The target is a DNA alkylation repair enzyme from Bacillus thermotolerans.

Target sequence: MSWLSSLIVKKSWWDTIDVLSPRIIGDMFSRNNELIDLFADQWIEDENIWLQRSAILYQLYYKDKTDEERLFRYIVRRADSKEFFVQKAIGWALRQYAKTRPESVRDFVASHDLKPLSKREALKHLK

Starting nanobody, numbered sequentially along the chain: DVQLVESGGGLVQPGGSLRLSCAASGRTFSRAAMGWFRQAPGKEREFVVAISAIGKISDAVSLEGRFTISRDNAKNTVYLQINSLRPEDTAVYYCASMTLGPSGSGGYLTFDEYWGQGTLVTVSS

Backbone model:
């Protein structure tokens, strides 16, 4: 199996990753776990906010297969970001993960200093 | 574009060691993950080891740590140190450069890969 050939799919003519990409990127990484260590850790450290956003969101639909330590670590790394799309991604990732692990998300939000937008979105459906 | 030139292959005895080099040219080395793959006669190309642009290493568990990757960003070069060589390590070894990042406006990701021509390692007594 060559992970390089399995990755050449589905990028050529869609213009915006942030609207559709969490599912595509997440599927790519789930089939090619090596890419997570090679690229996702690099992305969260990159100055490009779209890479930061992709690192935060690739697990969006993993449900009980979510690597919680990595998800929370990435969110903490960018929790002080002033960028709207990063704040929105954090809120979205936490809101979605709360459907699987509501207590973990509630505890995380209570113990970390998130921007108001991220916090509000993360808790949107929690009681 | 990226050009990759492997070197350091040759004939070695079992139990010996060998260091392969991969010199990269082009502007993308500092943002690329670099990897080594190999293809033995009659077999499919297999992953050996890779190193991210920030130094994170991912290796094939079955190789039991005998293969060590390192990178020298100042020289645009990646190395593969092979220790305790065995006859089953005989293969053509390929260097690969891999990026997964934004294309143009930053609205989508592009995966780019470049491969060297390979260097032959033969392990025989």
């Amino acid at each position: 199996m060559s992970w390089l050939s399995s990755l050449i799919v589905k990028k050529s003519w869609w213009d915006t990753i942030d609207v559709l990409s969490p599912r595509i990127i997440g599927d790519m990484f789930s089939r090619n776990n090596e890419l997570i260590d090679l690229f996702a850790d690099q992305w969260i450290e990159d100055e490009n906010i779209w890479l930061q956003r992709s690192a935060i969101l690739y697990q969006l639909y993993y449900k009980d297969k979510t690597d919680e330590e990595r998800l929370f670590r990435y969110i903490v790394r960018r929790a002080d970001s002033k960028e709207f799309f990063v704040q929105k991604a954090i809120g979205w990732a936490l809101r979605q993960y709360a459907k699987t692990r509501p207590e973990s998300v509630r505890d995380f939000v209570a113990s970390h200093d998130l921007k108001p937008l991220s916090k509000r979105e993360a808790l949107k459906h929690l009681k | 574009d990226v050009q990759l030139v492997e070197s350091g292959g040759g004939l070695v005895q079992p139990g010996g060691s060998l260091r392969l080099s991969c010199a990269a040219s082009g502007r993308t080395f500092s943002r690329a993950a670099m990897g080594w793959f190999r293809q033995a006669p009659g077999k499919e190309r297999e992953f050996v080891v890779a190193i991210s642009a920030i130094g994170k290493i991912s290796d094939a568990v079955s190789l039991e740590g005998r293969f060590t990757i390192s990178r020298d960003n100042a020289k645009n070069t990646v190395y593969l140190q092979i220790n305790s060589l065995r006859p089953e390590d005989t293969a053509v070894y390929y260097c690969a450069s891999m990026t997964l990042g934004p294309s143009g406006s930053g609205g989508y990701l592009t995966f780019d890969e470049y491969w060297g021509q390979g260097t032959l390692v033969t392990v025989s007594s």

All structures and binding effects described here are computed predictions, not experimental measurements.

Round 1 makes the substitution I54Q in the binder's CDR2, where isoleucine rests against target D41 and Q42. Predicted affinity turns out lower, and the starting design is kept. The variant cannot be placed reliably on the target, so no contacts are available to explain the loss in this background.

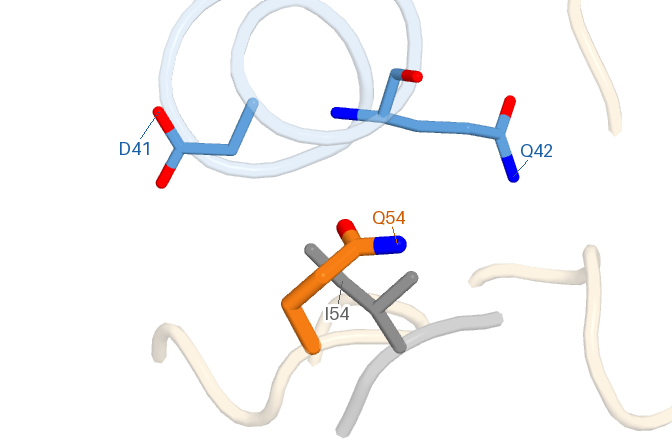
I54Q beside target D41 and Q42, with the old side chain in gray, the new one in orange and target residues in blue. Throughout, dashed lines are the polar contacts of just the one model drawn; a bond that most other predictions lack is treated as absent in the text.

Round 2 tests L100E in CDR3. The leucine sits among target M28, F29, F39 and W43, and its backbone hydrogen-bonds to W43. The modelled interaction suffers severely, and the substitution is dropped. No dependable binding pose emerges, probably because burying a carboxylate among aromatic and sulfur-containing side chains strips away its water without supplying a charged partner.

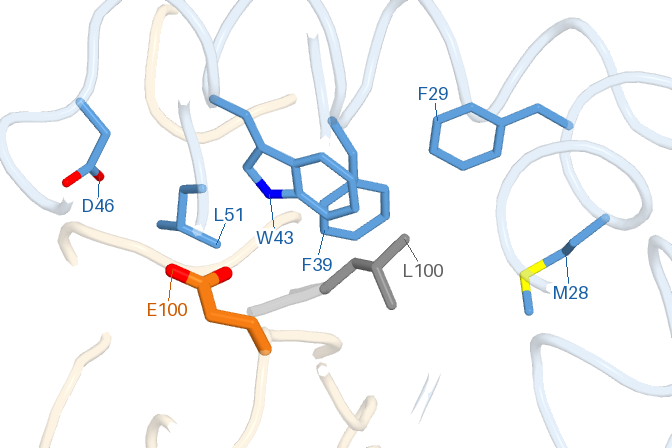
L100E with target M28, F29, F39, W43, D46 and L51.

Round 3 introduces E113V at a CDR3 position that contacts target L4. Compared with the starting design, the substitution is predicted to enhance affinity, and the variant becomes the best design so far. The valine itself only grazes target K11, but the binder shifts. Its framework residues F37 and F47 now meet target I8 and L4, respectively, and R45 forms a backbone hydrogen bond with target S5. The gain may owe more to this repositioning than to the valine's own contact.

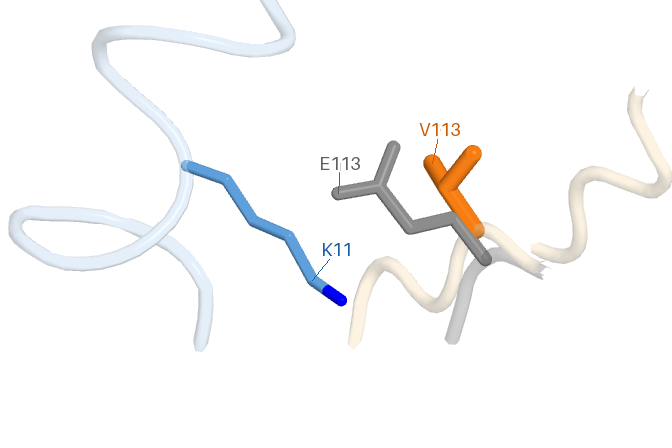
E113V near target K11, with the old binder laid onto the new pose.

Round 4 combines I54R in CDR2 with L109F and F111L in CDR3. Binder I54 touches target D41, while F111 lies against target L7 and F39. Binder L109 contacts target V19, I25 and W43 and shares a main-chain hydrogen bond with I17. The computed effect on binding is strongly unfavorable, and the set is discarded. The variant has no reliable pose. Reshaping two hydrophobic CDR3 residues at once could spoil the fit, but no single substitution can be blamed.

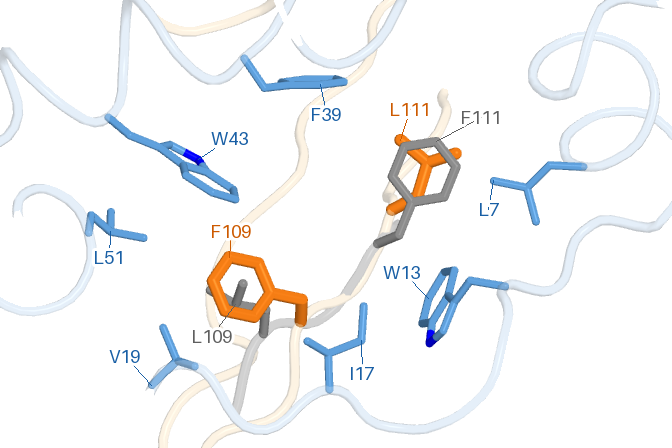
L109F and F111L with target L7, W13, I17, V19, F39, W43 and L51.

Round 5 changes that same leucine alone, as L109Y, at its site against target I17, V19, I25 and W43. Predicted affinity falls, so the leucine stays. Tyrosine still reaches I25 and W43 and adds a hydrogen bond to target S54, but it gives up the V19 contact and the main-chain bond to I17. The bond from binder R45 to target S5 also disappears. The larger ring probably pushes CDR3 away from the target loop, at a cost the new polar contact does not repay.

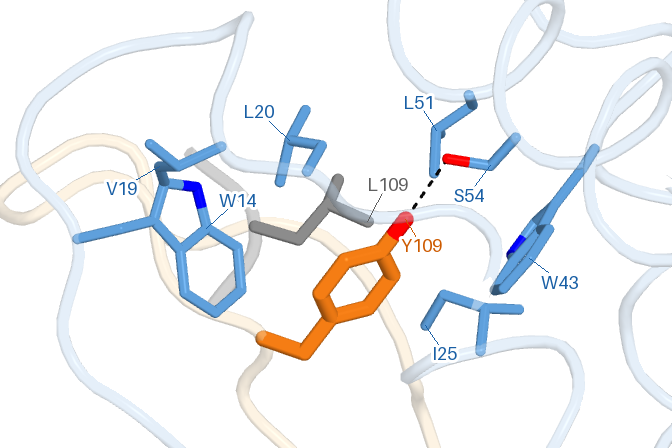
L109Y with target W14, V19, L20, I25, W43, L51 and S54.

Round 6 brings together S58L in CDR2 and P102L and G107Y in CDR3. Binder S58 touches target L38, P102 touches target L51, and G107 pairs its backbone with that of target V19. The modelled interaction benefits, and all three substitutions enter the best design so far. L58 spans target E34 and L38, L102 reaches V19 as well as L51, and Y107 keeps the backbone pairing. Wider nonpolar coverage plausibly explains the gain, although this round cannot apportion the credit. The bond from binder R45 to target S5 is lost here too, which suggests it is dispensable.

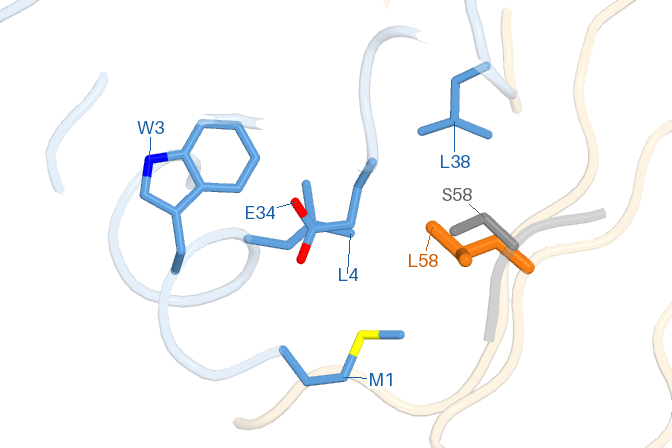
S58L with target M1, W3, L4, E34 and L38.

Round 7 tests R31Y in CDR1 together with L58M and V113P. Binder R31 forms a salt bridge with target D46 and a backbone hydrogen bond with Q42. L58 lies against target E34 and L38, and V113 against K11. The combination is predicted to reduce affinity sharply and is not retained. M58 keeps the leucine's partners, whereas Y31 only brushes Q42 and P113 only brushes target I8. The lost salt bridge and proline's constraint on the CDR3 backbone are both possible causes, but neither is isolated.

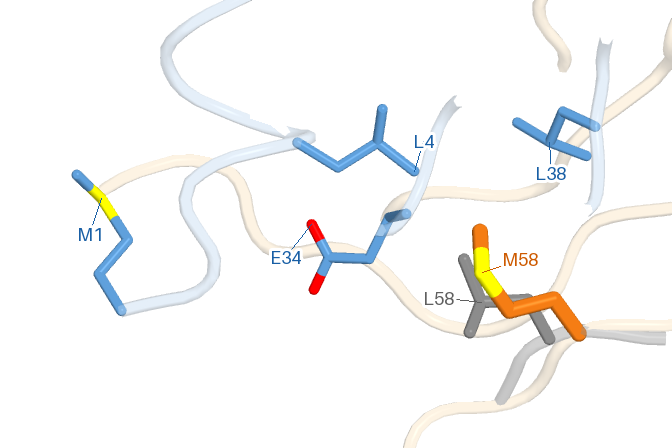
L58M with target M1, L4, E34 and L38.

Round 8 applies the reversion Y107G to the CDR3 residue that hydrogen-bonds to the main chain of target V19. The computed effect on binding is essentially neutral, and the best design so far keeps its tyrosine. Glycine makes the same bond, which requires no side chain. The gain in round 6 therefore probably comes from S58L, P102L or both.

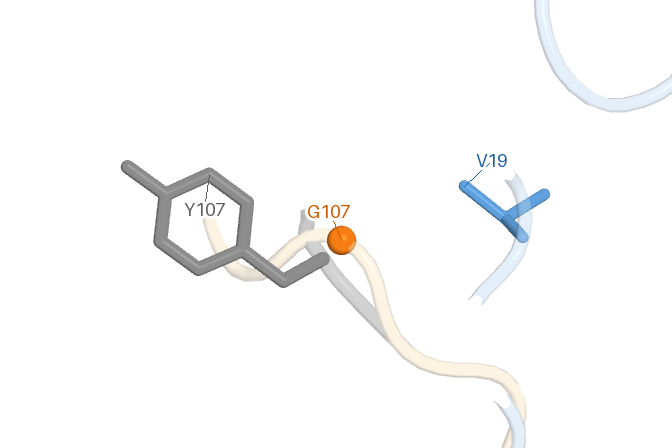
Y107G beside target V19.

Round 9 makes D59E at a CDR2 position with no persistent target contact. Predicted affinity is about the same, and D59 is retained. The longer glutamate makes only a glancing contact with target M1. Preserving the charge at the edge of the interface apparently changes little.

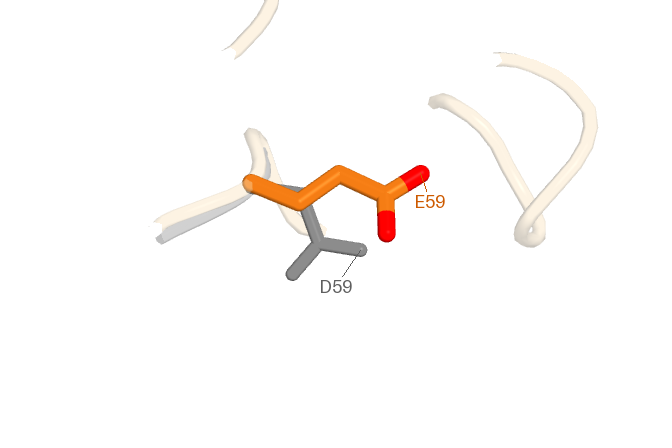
D59E, with no target residue close enough to be drawn.

Round 10 combines A33F in CDR1 with L100Y and L109I. Binder A33 faces target L38 and F39, L100 contacts M28, F39 and W43, and L109 contacts I17, V19, I25 and W43. The modelled interaction is greatly weakened, and none of the three is kept. No trustworthy pose is obtained. Two added aromatic rings and a side chain that branches next to the backbone may crowd the interface, though their separate effects are unknown.

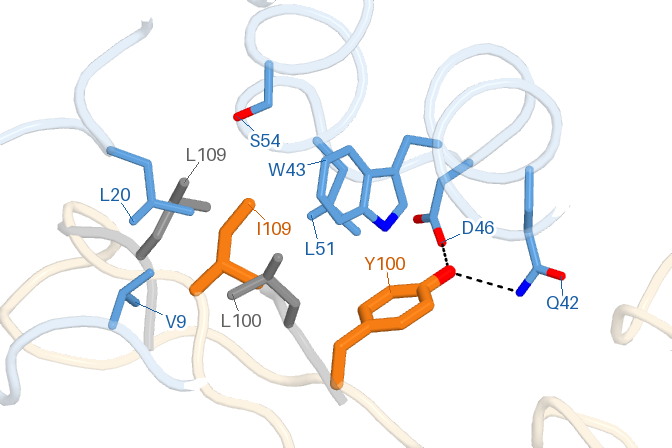
L109I and L100Y with target V9, L20, Q42, W43, D46, L51 and S54.

Round 11 tests V113E, restoring the original residue where valine touches target K11. Relative to the best design so far, the reversion is predicted to roughly preserve affinity, and valine stays. Glutamate lightly touches target I8 and K11, without a salt bridge. Binder F37 moves from target I8 to W3, F47 also reaches W3, and W115 gains target L4, while L58 loses L38 and F111 loses F39. These exchanges may balance out. The advantage of valine in round 3 thus appears to depend on the rest of the binder.

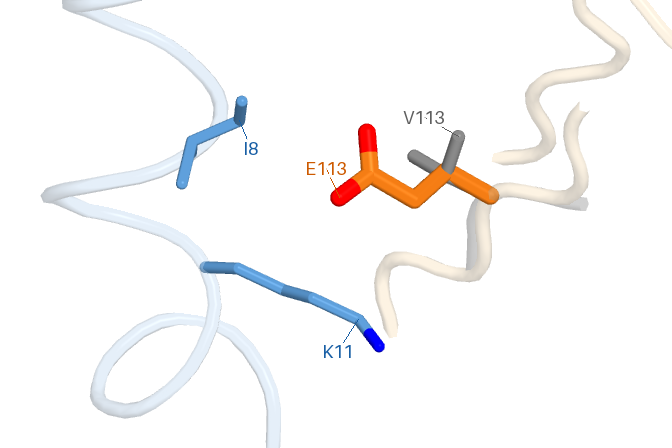
V113E with target I8 and K11.

Round 12 introduces R31L, S52G and L109N. Binder R31 bonds to target Q42 and D46, S52 in CDR2 touches target L38, and L109 occupies its site among I17, V19, I25 and W43. The predicted effect on binding is highly unfavorable, and the variant is set aside. Its position on the target cannot be established. It removes a salt-bridging charge, deletes a small contacting side chain and puts a polar amide in a hydrophobic site, any of which could contribute.

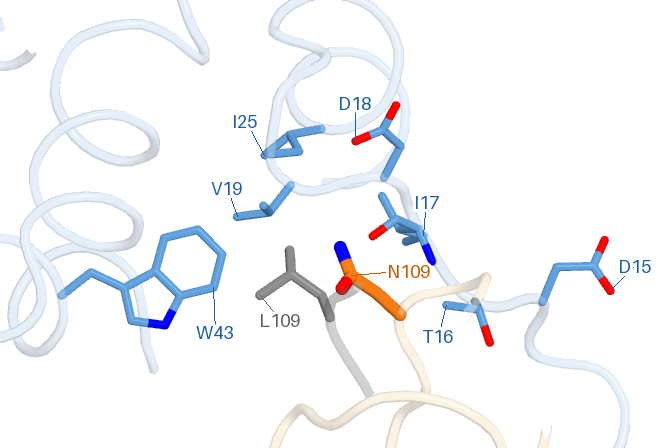
L109N with target D15, T16, I17, D18, V19, I25 and W43, the variant laid onto the earlier design's pose.

Round 13 tests A33W alone, replacing the small CDR1 residue that faces target L38 and F39. Predicted affinity drops steeply, so alanine remains. Tryptophan keeps both partners and hydrogen-bonds to Q42 and the backbone of L38. Binder L58, M98 and F111 also pick up contacts near the target's N-terminus. In CDR2, however, S52, I54 and K56 lose their packing against target L38, D41 and D37, respectively. The indole seems to wedge CDR2 away from this helix, and similar crowding may have affected A33F in round 10.

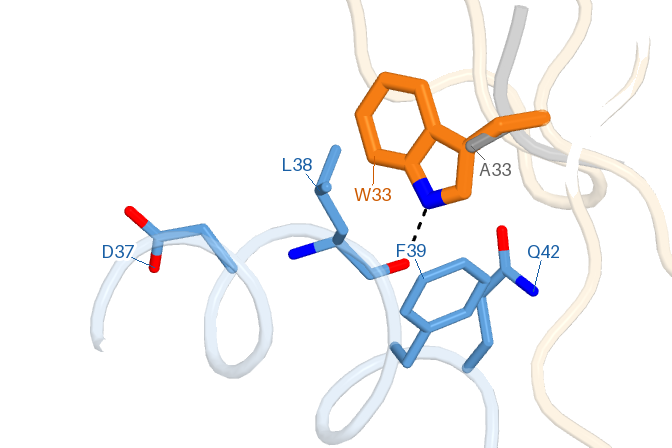
A33W with target D37, L38, F39 and Q42.

Round 14 makes L100M, where leucine contacts target M28, F39 and W43 and its backbone bonds to W43. The modelled interaction is largely unaffected, and leucine is kept. Methionine preserves all of these contacts and extends to target W14, while binder R45 gains target V9. Set beside L100E, this suggests that the site needs a nonpolar side chain but allows some freedom in its shape.

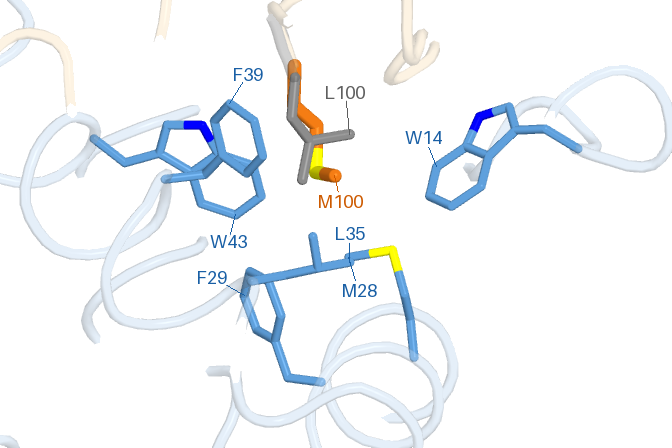
L100M with target W14, M28, F29, L35, F39 and W43.

Round 15 returns to I54Q, now in a design whose isoleucine touches only target D41. The substitution is predicted to enhance affinity and is adopted. Glutamine lies against D41 and Q42 and hydrogen-bonds to Q42. Elsewhere, binder M98 gains target F39 and Y107 settles against V19 and L20, while R31 loses its bond to Q42 and L100 loses M28. An amide suits this polar patch, yet the same substitution lowers predicted affinity in round 1. The substitutions accepted since then may position CDR2 so that the hydrogen bond can form.

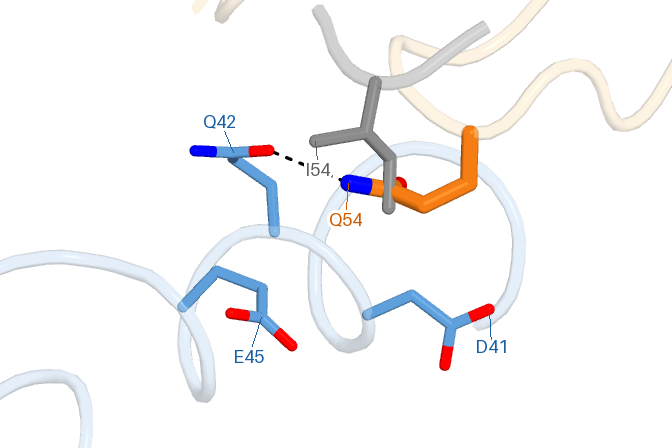
I54Q with target D41, Q42 and E45.

Round 16 tests L58P, at the CDR2 position lying against target E34 and L38. The computed effect on binding is negligible, and leucine is retained. Proline keeps both contacts and also touches target D37. A compact nonpolar ring apparently covers this surface about as well as leucine does.

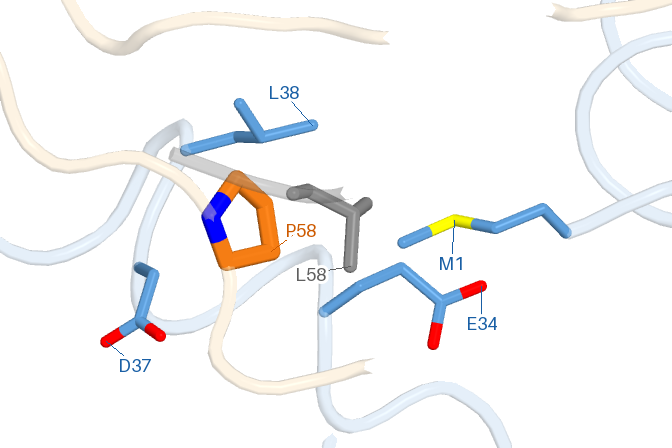
L58P with target M1, E34, D37 and L38, the old binder laid onto the new pose.

The best design overall is the round 15 variant, which carries I54Q, S58L, P102L, G107Y and E113V. It is predicted to bind far better than the starting nanobody, with moderate confidence in the modelled interface.

Final sequence: DVQLVESGGGLVQPGGSLRLSCAASGRTFSRAAMGWFRQAPGKEREFVVAISAQGKILDAVSLEGRFTISRDNAKNTVYLQINSLRPEDTAVYYCASMTLGLSGSGYYLTFDVYWGQGTLVTVSS

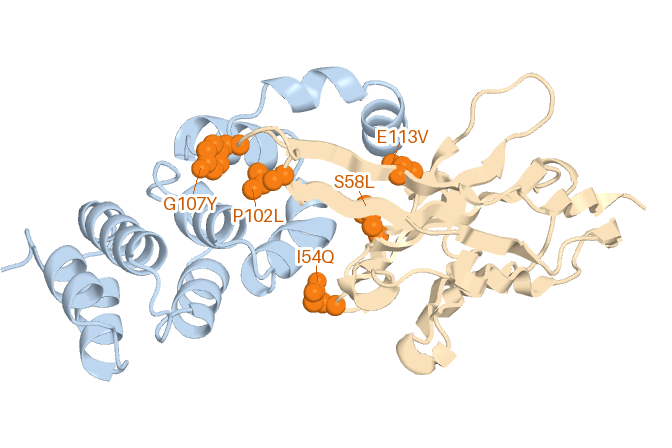
The whole final complex, with the target in pale blue, the binder in pale orange and side chains that differ from the start as orange spheres.

For this target, the predictions favor a hydrophobic CDR3 laid over the surface around F39 and W43. Binder position 100 suits leucine or methionine, with its backbone bonded to target W43. Position 109 does best with leucine, which fits against target V19, I25, M28 and W43 while its main chain pairs with I17. Position 107 adds backbone pairing with target V19 and accepts either glycine or tyrosine. Binder L102 covers target V19 and L51, and F111 joins framework residues F37, F47 and W115 against the target's N-terminal helix. Position 113 accepts valine or glutamate once the other contacts are in place.

Along the target helix from E34 to Q42, the predictions favor a small residue at binder position 33 and leucine or proline at 58. Binder K56 supplies a salt bridge to target D37, and glutamine at 54 helps in the improved background, where it bonds to target Q42. The clearest things to avoid are a negative charge at 100, tryptophan at 33 and tyrosine at 109. At the latter two positions, added hydrogen bonds do not appear to compensate for displacing the packing and backbone pairing already present.